# Nanobody variants against a Flavobacteriales DUF3781 protein

The target is a DUF3781 domain-containing protein from Flavobacteriales.

Target sequence: MNIDKTKILNNICYTELVYNRINKKLKSNLTKSEIETMLFDIINETREKFFQKIGKNFYISNTENNIRITINSYTYRIITVDRITKIENKLIKDK

Starting nanobody: EVQLVESGGGVVQPGGSLRLSCAASGFTSNRVIMYWYRQAAGIERELIASINTYGITDYVDSVKGRFTISRDNSENTMYLQMNSLRAEDTGLYYCAALEYLVYSDGDITAYSYWGQGTLVTVSS

The predicted pose of the binder on its target:
Amino acid sequence: MNIDKTKILNNICYTELVYNRINKKLKSNLTKSEIETMLFDIINETREKFFQKIGKNFYISNTENNIRITINSYTYRIITVDRITKIENKLIKDK
Amino acid sequence: EVQLVESGGGVVQPGGSLRLSCAASGFTSNRVIMYWYRQAAGIERELIASINTYGITDYVDSVKGRFTISRDNSENTMYLQMNSLRAEDTGLYYCAALEYLVYSDGDITAYSYWGQGTLVTVSS
């Protein structure tokens, strides 16, 4: 239940093949460095209540950026991303 | 102070094109997601397109393939290219933004901003 964002951010890692998968999933042409920066920033900007551990994976859902990030919970390897758009009439509120 | 100023609205015939712009200023961070909303008479404002800092876009189904959102971070300007316009696209189009501020203690705050809107009328 208590998923540690800081541990994820400090240990996240990538295989060579995941970058092409990420670009295909997002319909983008980002460089490896741009992908790494984007996912780091999105994870950091996502409140921990939107982190779920299901089986061996962490799932980090950020509807504002239209992305869900799947990370192996043992190795912290990025497995994939998915587009998770439910465009509705809402904008995140100030606190 | 953050300001969002829309422009490019007008009157156009069905099948025509328009390009909307949203000039933004005053953000204190580079972590900004930008949006286009529209509001037709008698209908609630609806989100139609989004683009994040990294250029990842999404669209409501009714505009997919016809509208293209883009942004130029060097000019702090977002665009909506609207092609194959239909009468049902008539409405007031708003620029909106969500700005994330990440503080040195790791705290995160998000603020929303709205423009005043630019009118698009599609009629013969």

All structures and outcomes here are computed, with each verdict resting on a model's score for the predicted interface rather than on an experiment.

## Around the target's acidic patch

The first step, Tyr35His + Tyr54Met + Asp58Lys (numbered sequentially along the chain), is predicted to weaken binding greatly relative to its parent, the starting nanobody. In the parent's CDR2, Tyr54 lies against target Met38 and hydrogen-bonds to target Asp41, while Asp58 forms a salt bridge with target Arg83. Tyr35 of CDR1 only grazes target Glu64. The variant cannot be placed reliably; repulsion between the new lysine and target Arg83 is plausible, but the three edits cannot be separated.

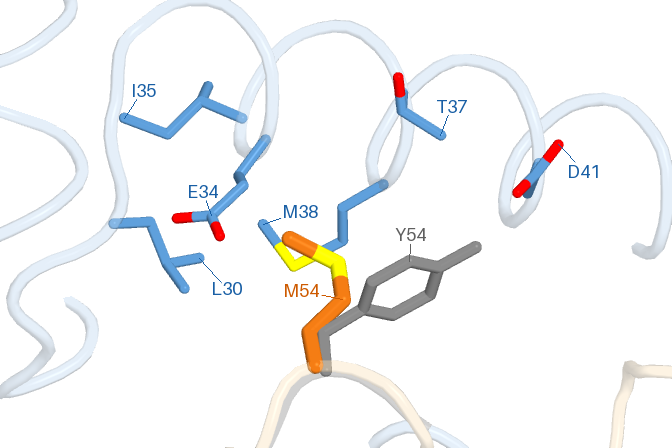
Tyr54Met is overlaid on the parent's pose near target Met38 and Asp41, with the old side chain gray, the new one orange and target residues blue. These views use one predicted model apiece and draw its polar contacts as dashes; the text follows the consensus of the predictions, so the two can differ.

Tyr100Trp + Tyr111Ser, both in CDR3, leaves predicted binding about the same. Where binder Tyr100 rests on target Glu45, tryptophan adds a hydrogen bond and also reaches target Glu64 and Asn65. Binder Ser50, however, loses its hydrogen bond to target Asn66, which may offset the gain. Position 111 has no lasting contact in either form, and the parent is retained.

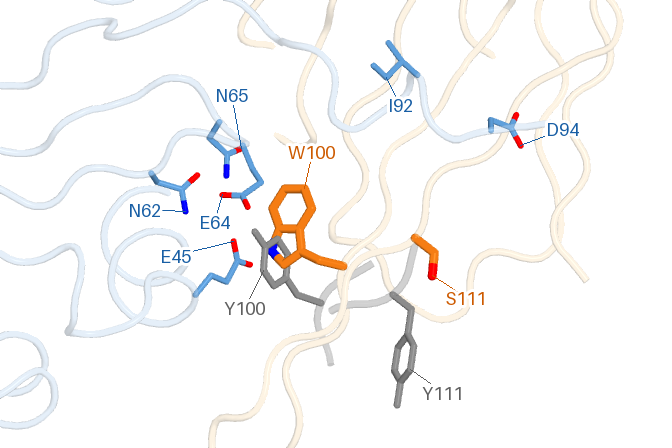
Tyr100Trp + Tyr111Ser is shown with target Glu45, Glu64 and Asn65.

Arg31Asn + Tyr100Phe + Tyr111His is expected to reduce affinity. Arg31 of CDR1 forms salt bridges with target Asp41 and Glu45, which a short, neutral asparagine cannot reproduce. That loss seems the likeliest cause, since phenylalanine preserves the ring at position 100 and Tyr111 has no steady partner, but the variant yields no dependable pose to confirm it.

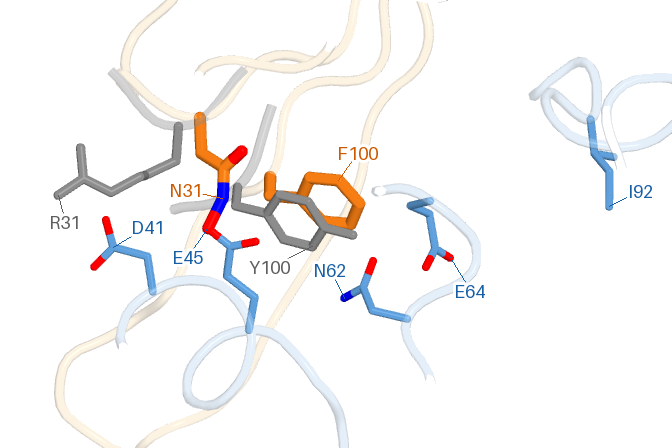
Arg31Asn + Tyr100Phe is shown with target Asp41, Glu45 and Glu64.

## The CDR2 face

With Tyr54Arg alone, the nanobody is predicted to bind more weakly. It adopts a different pose, in which the arginine merely brushes target Asn44 and Glu45. A positive charge might seem suited to target Asp41, but it apparently cannot replace a ring that covers target Met38 while presenting a hydroxyl to the acid.

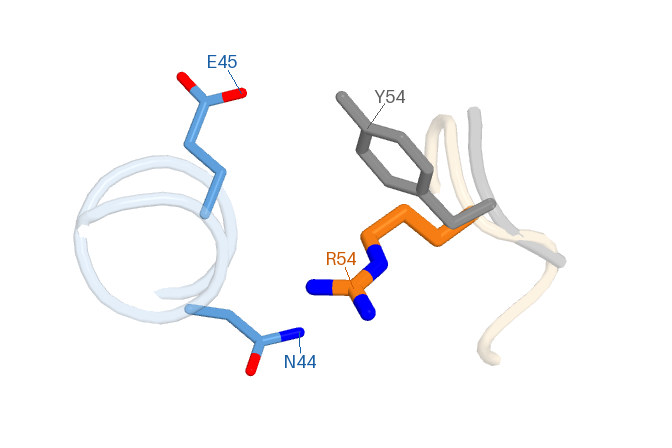
Tyr54Arg appears near target Asn44 and Glu45, with the parent laid onto the new pose.

Ile56Trp is far inferior by the score. The parent's isoleucine fits against target Leu26 and Met38, and no convincing complex emerges with tryptophan. Both side chains are hydrophobic, so the difficulty is probably the size or shape of the indole.

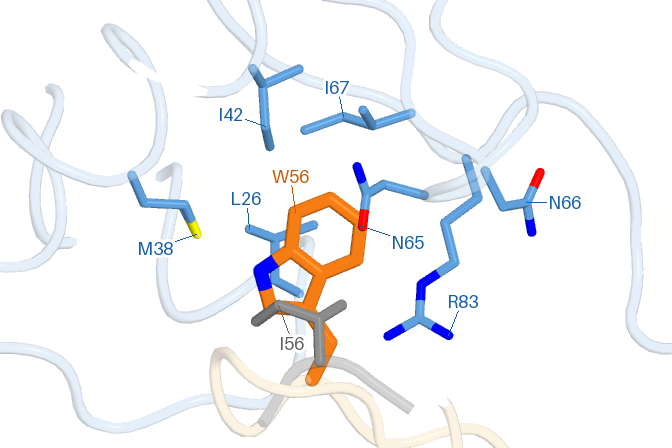
Ile56Trp is shown among target Leu26, Met38, Ile67 and Arg83.

Asn52Asp is predicted to diminish binding sharply. Binder Asn52 hydrogen-bonds to target Asn65, whereas the variant has no well-defined pose. Aspartate keeps nearly the same shape, but it loses the amide's hydrogen-bond donor and brings negative charge toward an acidic surface; either change could account for the result.

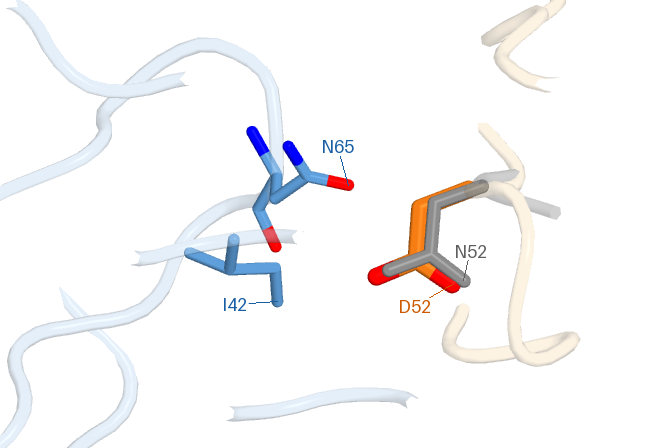
Asn52Asp is overlaid on the parent's pose beside target Ile42 and Asn65.

A large loss of affinity is expected for Tyr35Phe + Asn52Phe. The edits remove a hydroxyl from a residue skimming target Glu64 and replace the amide bonded to target Asn65 with a bulky ring. The complex becomes uncertain, and the preceding step makes binder position 52 the stronger suspect.

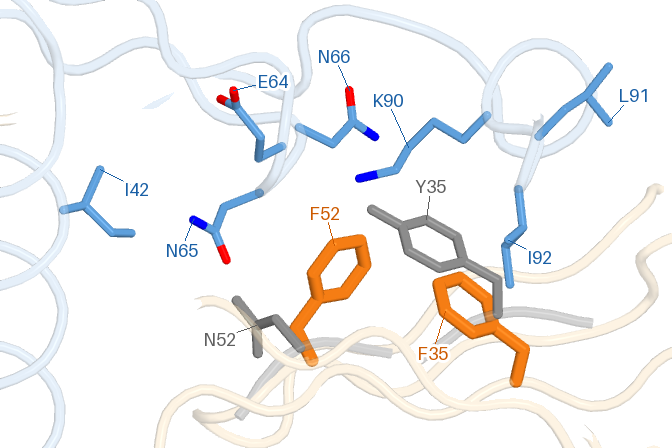
Tyr35Phe + Asn52Phe is shown with target Glu64, Asn65 and Ile92.

Tyr54Asn + Tyr59Thr + Tyr100Leu is predicted to weaken binding severely. Three binder rings disappear: one on target Met38 and Asp41, one just reaching target Ile87, and one on target Glu45. No reliable pose remains. The result fits a need for tyrosine at position 54, although the other edits may contribute.

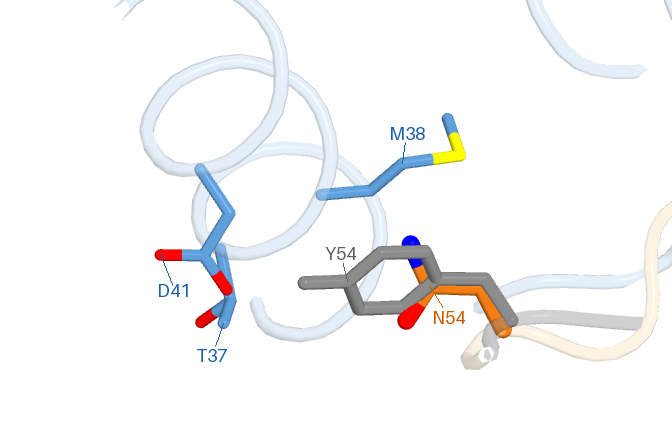
Tyr54Asn is overlaid on the parent's pose near target Thr37, Met38 and Asp41.

## The CDR3 periphery and the polar contacts

Val102Leu + Thr109Trp + Ser112Trp makes no appreciable difference to expected affinity. In the parent's CDR3, Val102 grazes target Asn44, Ser112 grazes target Leu91, Ile92 and Asp94, and Thr109 has no regular partner. None of the larger replacements makes a persistent contact, so the added bulk seems to go unused. The starting nanobody remains the parent.

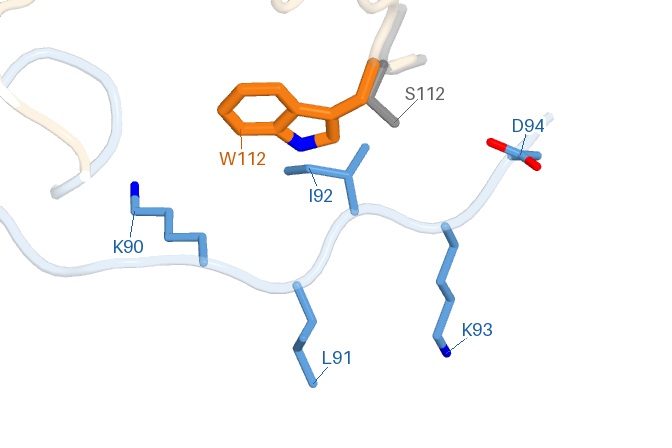
Ser112Trp is shown with the target loop from Lys90 to Asp94.

Asp58Asn + Tyr103Ser + Tyr111Glu is predicted to strengthen binding, and this variant becomes the parent. Binder position 58 exchanges its salt bridge to target Arg83 and its packing against target Ile87 for hydrogen bonds to target Asn66 and Arg83. Binder Ser50 meanwhile loses its own bond to target Asn66. Neither CDR3 position engages the target steadily before or after, but this step alone cannot say which edit helps.

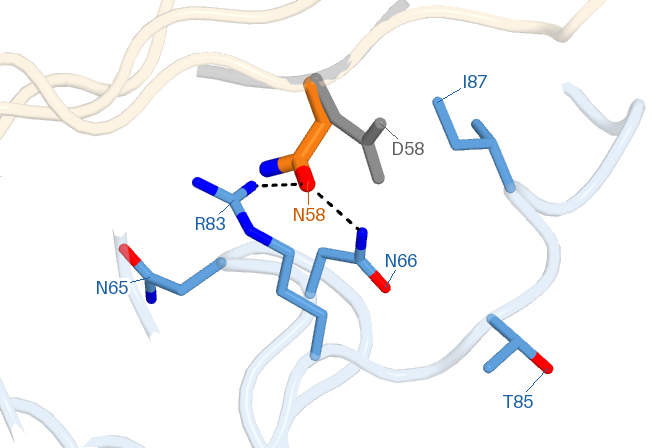
Asp58Asn is shown with target Asn66, Arg83 and Ile87.

The variant carrying Arg31Lys + Ile56Lys + Glu111Asn is predicted to bind much more weakly. It cannot be positioned with confidence. Lysine keeps the charge at binder position 31 but may span target Asp41 and Glu45 less well than arginine, and at position 56 it puts a charge where isoleucine met target Leu26. Binder Glu111 has no stable contact to lose.

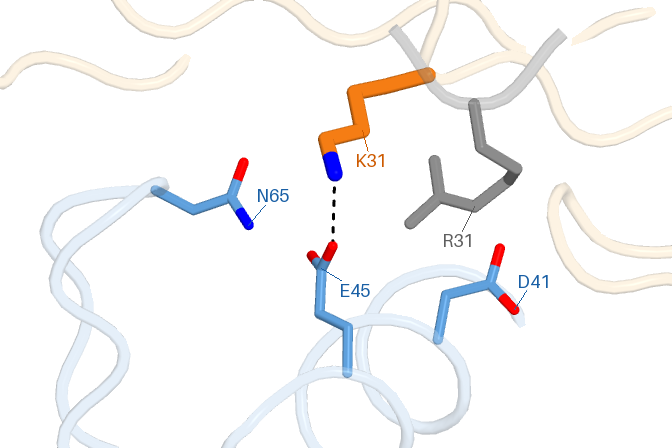
Arg31Lys is shown with target Asp41, Glu45 and Asn65.

Asn58Asp is expected to enhance affinity and is carried forward. The salt bridge to target Arg83 returns, as does packing against target Ile87, suggesting that a carboxylate suits this site better than an amide. Among other adjustments, binder Arg31 gains a salt bridge to target Glu64, while binder Tyr54 reaches target Ile42 and loses its hydrogen bond to target Asp41. The new parent differs from the start only by Tyr103Ser + Tyr111Glu, so that pair evidently accounts for the earlier gain, though direct contacts do not explain why.

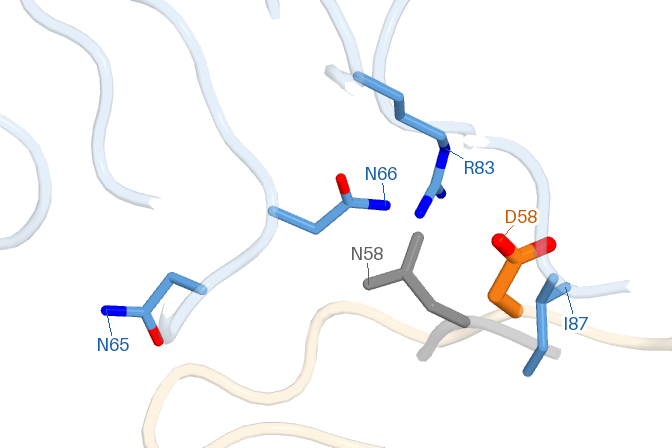
Asn58Asp is shown with target Asn66, Arg83 and Ile87.

By the score, Tyr35Phe + Asn52Leu is greatly inferior. In this parent, Tyr35 leans on target Ile92 and Asn52 still bonds to target Asn65; the variant has no trustworthy pose. Leucine is near asparagine in size, so the loss of polarity is a plausible cause, although Tyr35Phe is not tested alone.

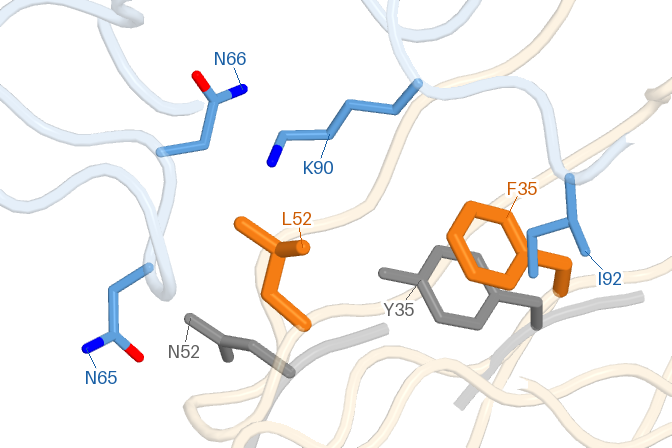
Tyr35Phe + Asn52Leu is shown with target Asn65, Asn66, Lys90 and Ile92.

## The base of CDR2 and the loops facing target Glu45

Ser50Tyr + Tyr100Ile is predicted to boost binding greatly, and both edits pass into the parent. Binder Ser50 scarcely reaches target Ile87, whereas tyrosine lies against target Ile87 and Lys90 and hydrogen-bonds to target Asn66 and Arg83. Binder Ile100 keeps the contact with target Glu64 and adds Glu45. Target Asp41 also recovers its salt bridge with binder Arg31 and its hydrogen bond with binder Tyr54, which release target Glu64 and Ile42, respectively. Filling unused space at position 50 is an attractive explanation, but the credit belongs to the pair.

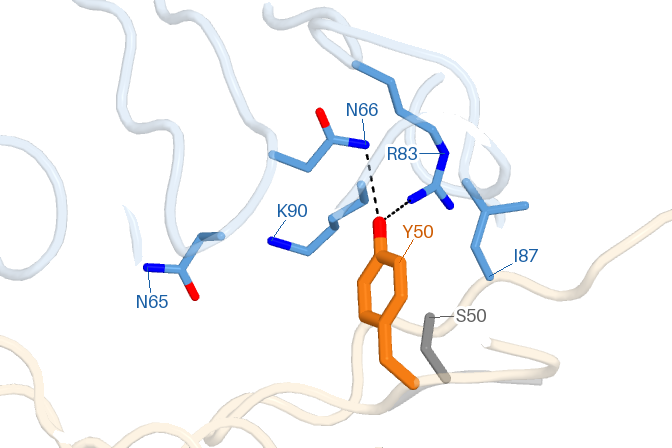
Ser50Tyr is shown with target Asn66, Arg83, Ile87 and Lys90.

Arg31Asp is expected to reduce affinity drastically. The salt bridges to target Asp41 and Glu45 vanish, and the aspartate finds no lasting partner, probably because those acids repel it. The pose shifts, and distant contacts are lost too, including binder Val60 against target Glu88 and the bond from binder Ser112 to the backbone of target Lys93.

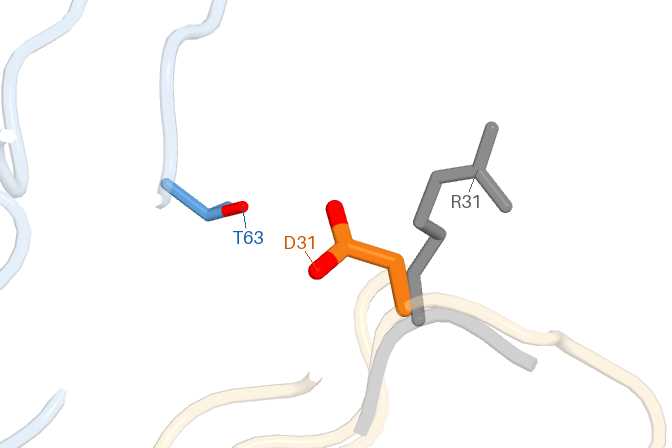
Arg31Asp appears with target Thr63, with the parent laid onto the new pose.

Ala97Pro + Ile100Asn is predicted to diminish binding steeply. In the parent, Ala97 lightly touches target Ile92 and Ile100 rests against target Glu45 and Glu64. Proline may distort the base of CDR3, and asparagine offers less nonpolar surface, but without a reliable pose both explanations remain tentative.

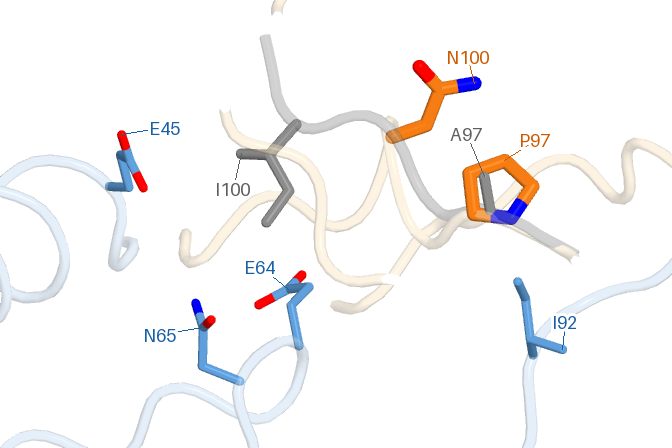
Ala97Pro + Ile100Asn is overlaid on the parent's pose near target Glu45, Glu64 and Ile92.

## The interface as a whole

The best design carries Ser50Tyr + Tyr100Ile + Tyr103Ser + Tyr111Glu and is predicted to bind far more tightly than the start, with a confidently modelled interface.

Final nanobody: EVQLVESGGGVVQPGGSLRLSCAASGFTSNRVIMYWYRQAAGIERELIAYINTYGITDYVDSVKGRFTISRDNSENTMYLQMNSLRAEDTGLYYCAALEILVSSDGDITAESYWGQGTLVTVSS

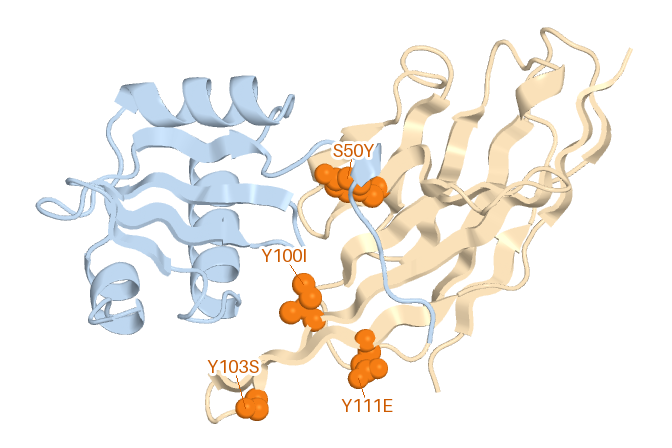
The final complex shows the target in pale blue, the binder in pale orange and the side chains that differ from the start as orange spheres.

The predictions favor a binder that meets the target's charges on both sides: arginine at position 31 for target Asp41 and Glu45, and aspartate at 58 for target Arg83. Within CDR2, they prefer a neutral amide at 52 for target Asn65, tyrosine at 54 for target Met38 and Asp41, and a compact hydrophobic side chain at 56 for target Leu26 and Met38. Binder Tyr50 and Ile100 are favored together, as are Ser103 and Glu111 outside the direct contacts.

They argue against an acid at binder position 31 or 52, arginine at 54 and tryptophan at 56. Combined edits also cast doubt on nonpolar residues at 52, lysine at 56 or 58, and proline at 97 with asparagine at 100. Enlarging positions 102, 109 and 112 together brings no predicted benefit.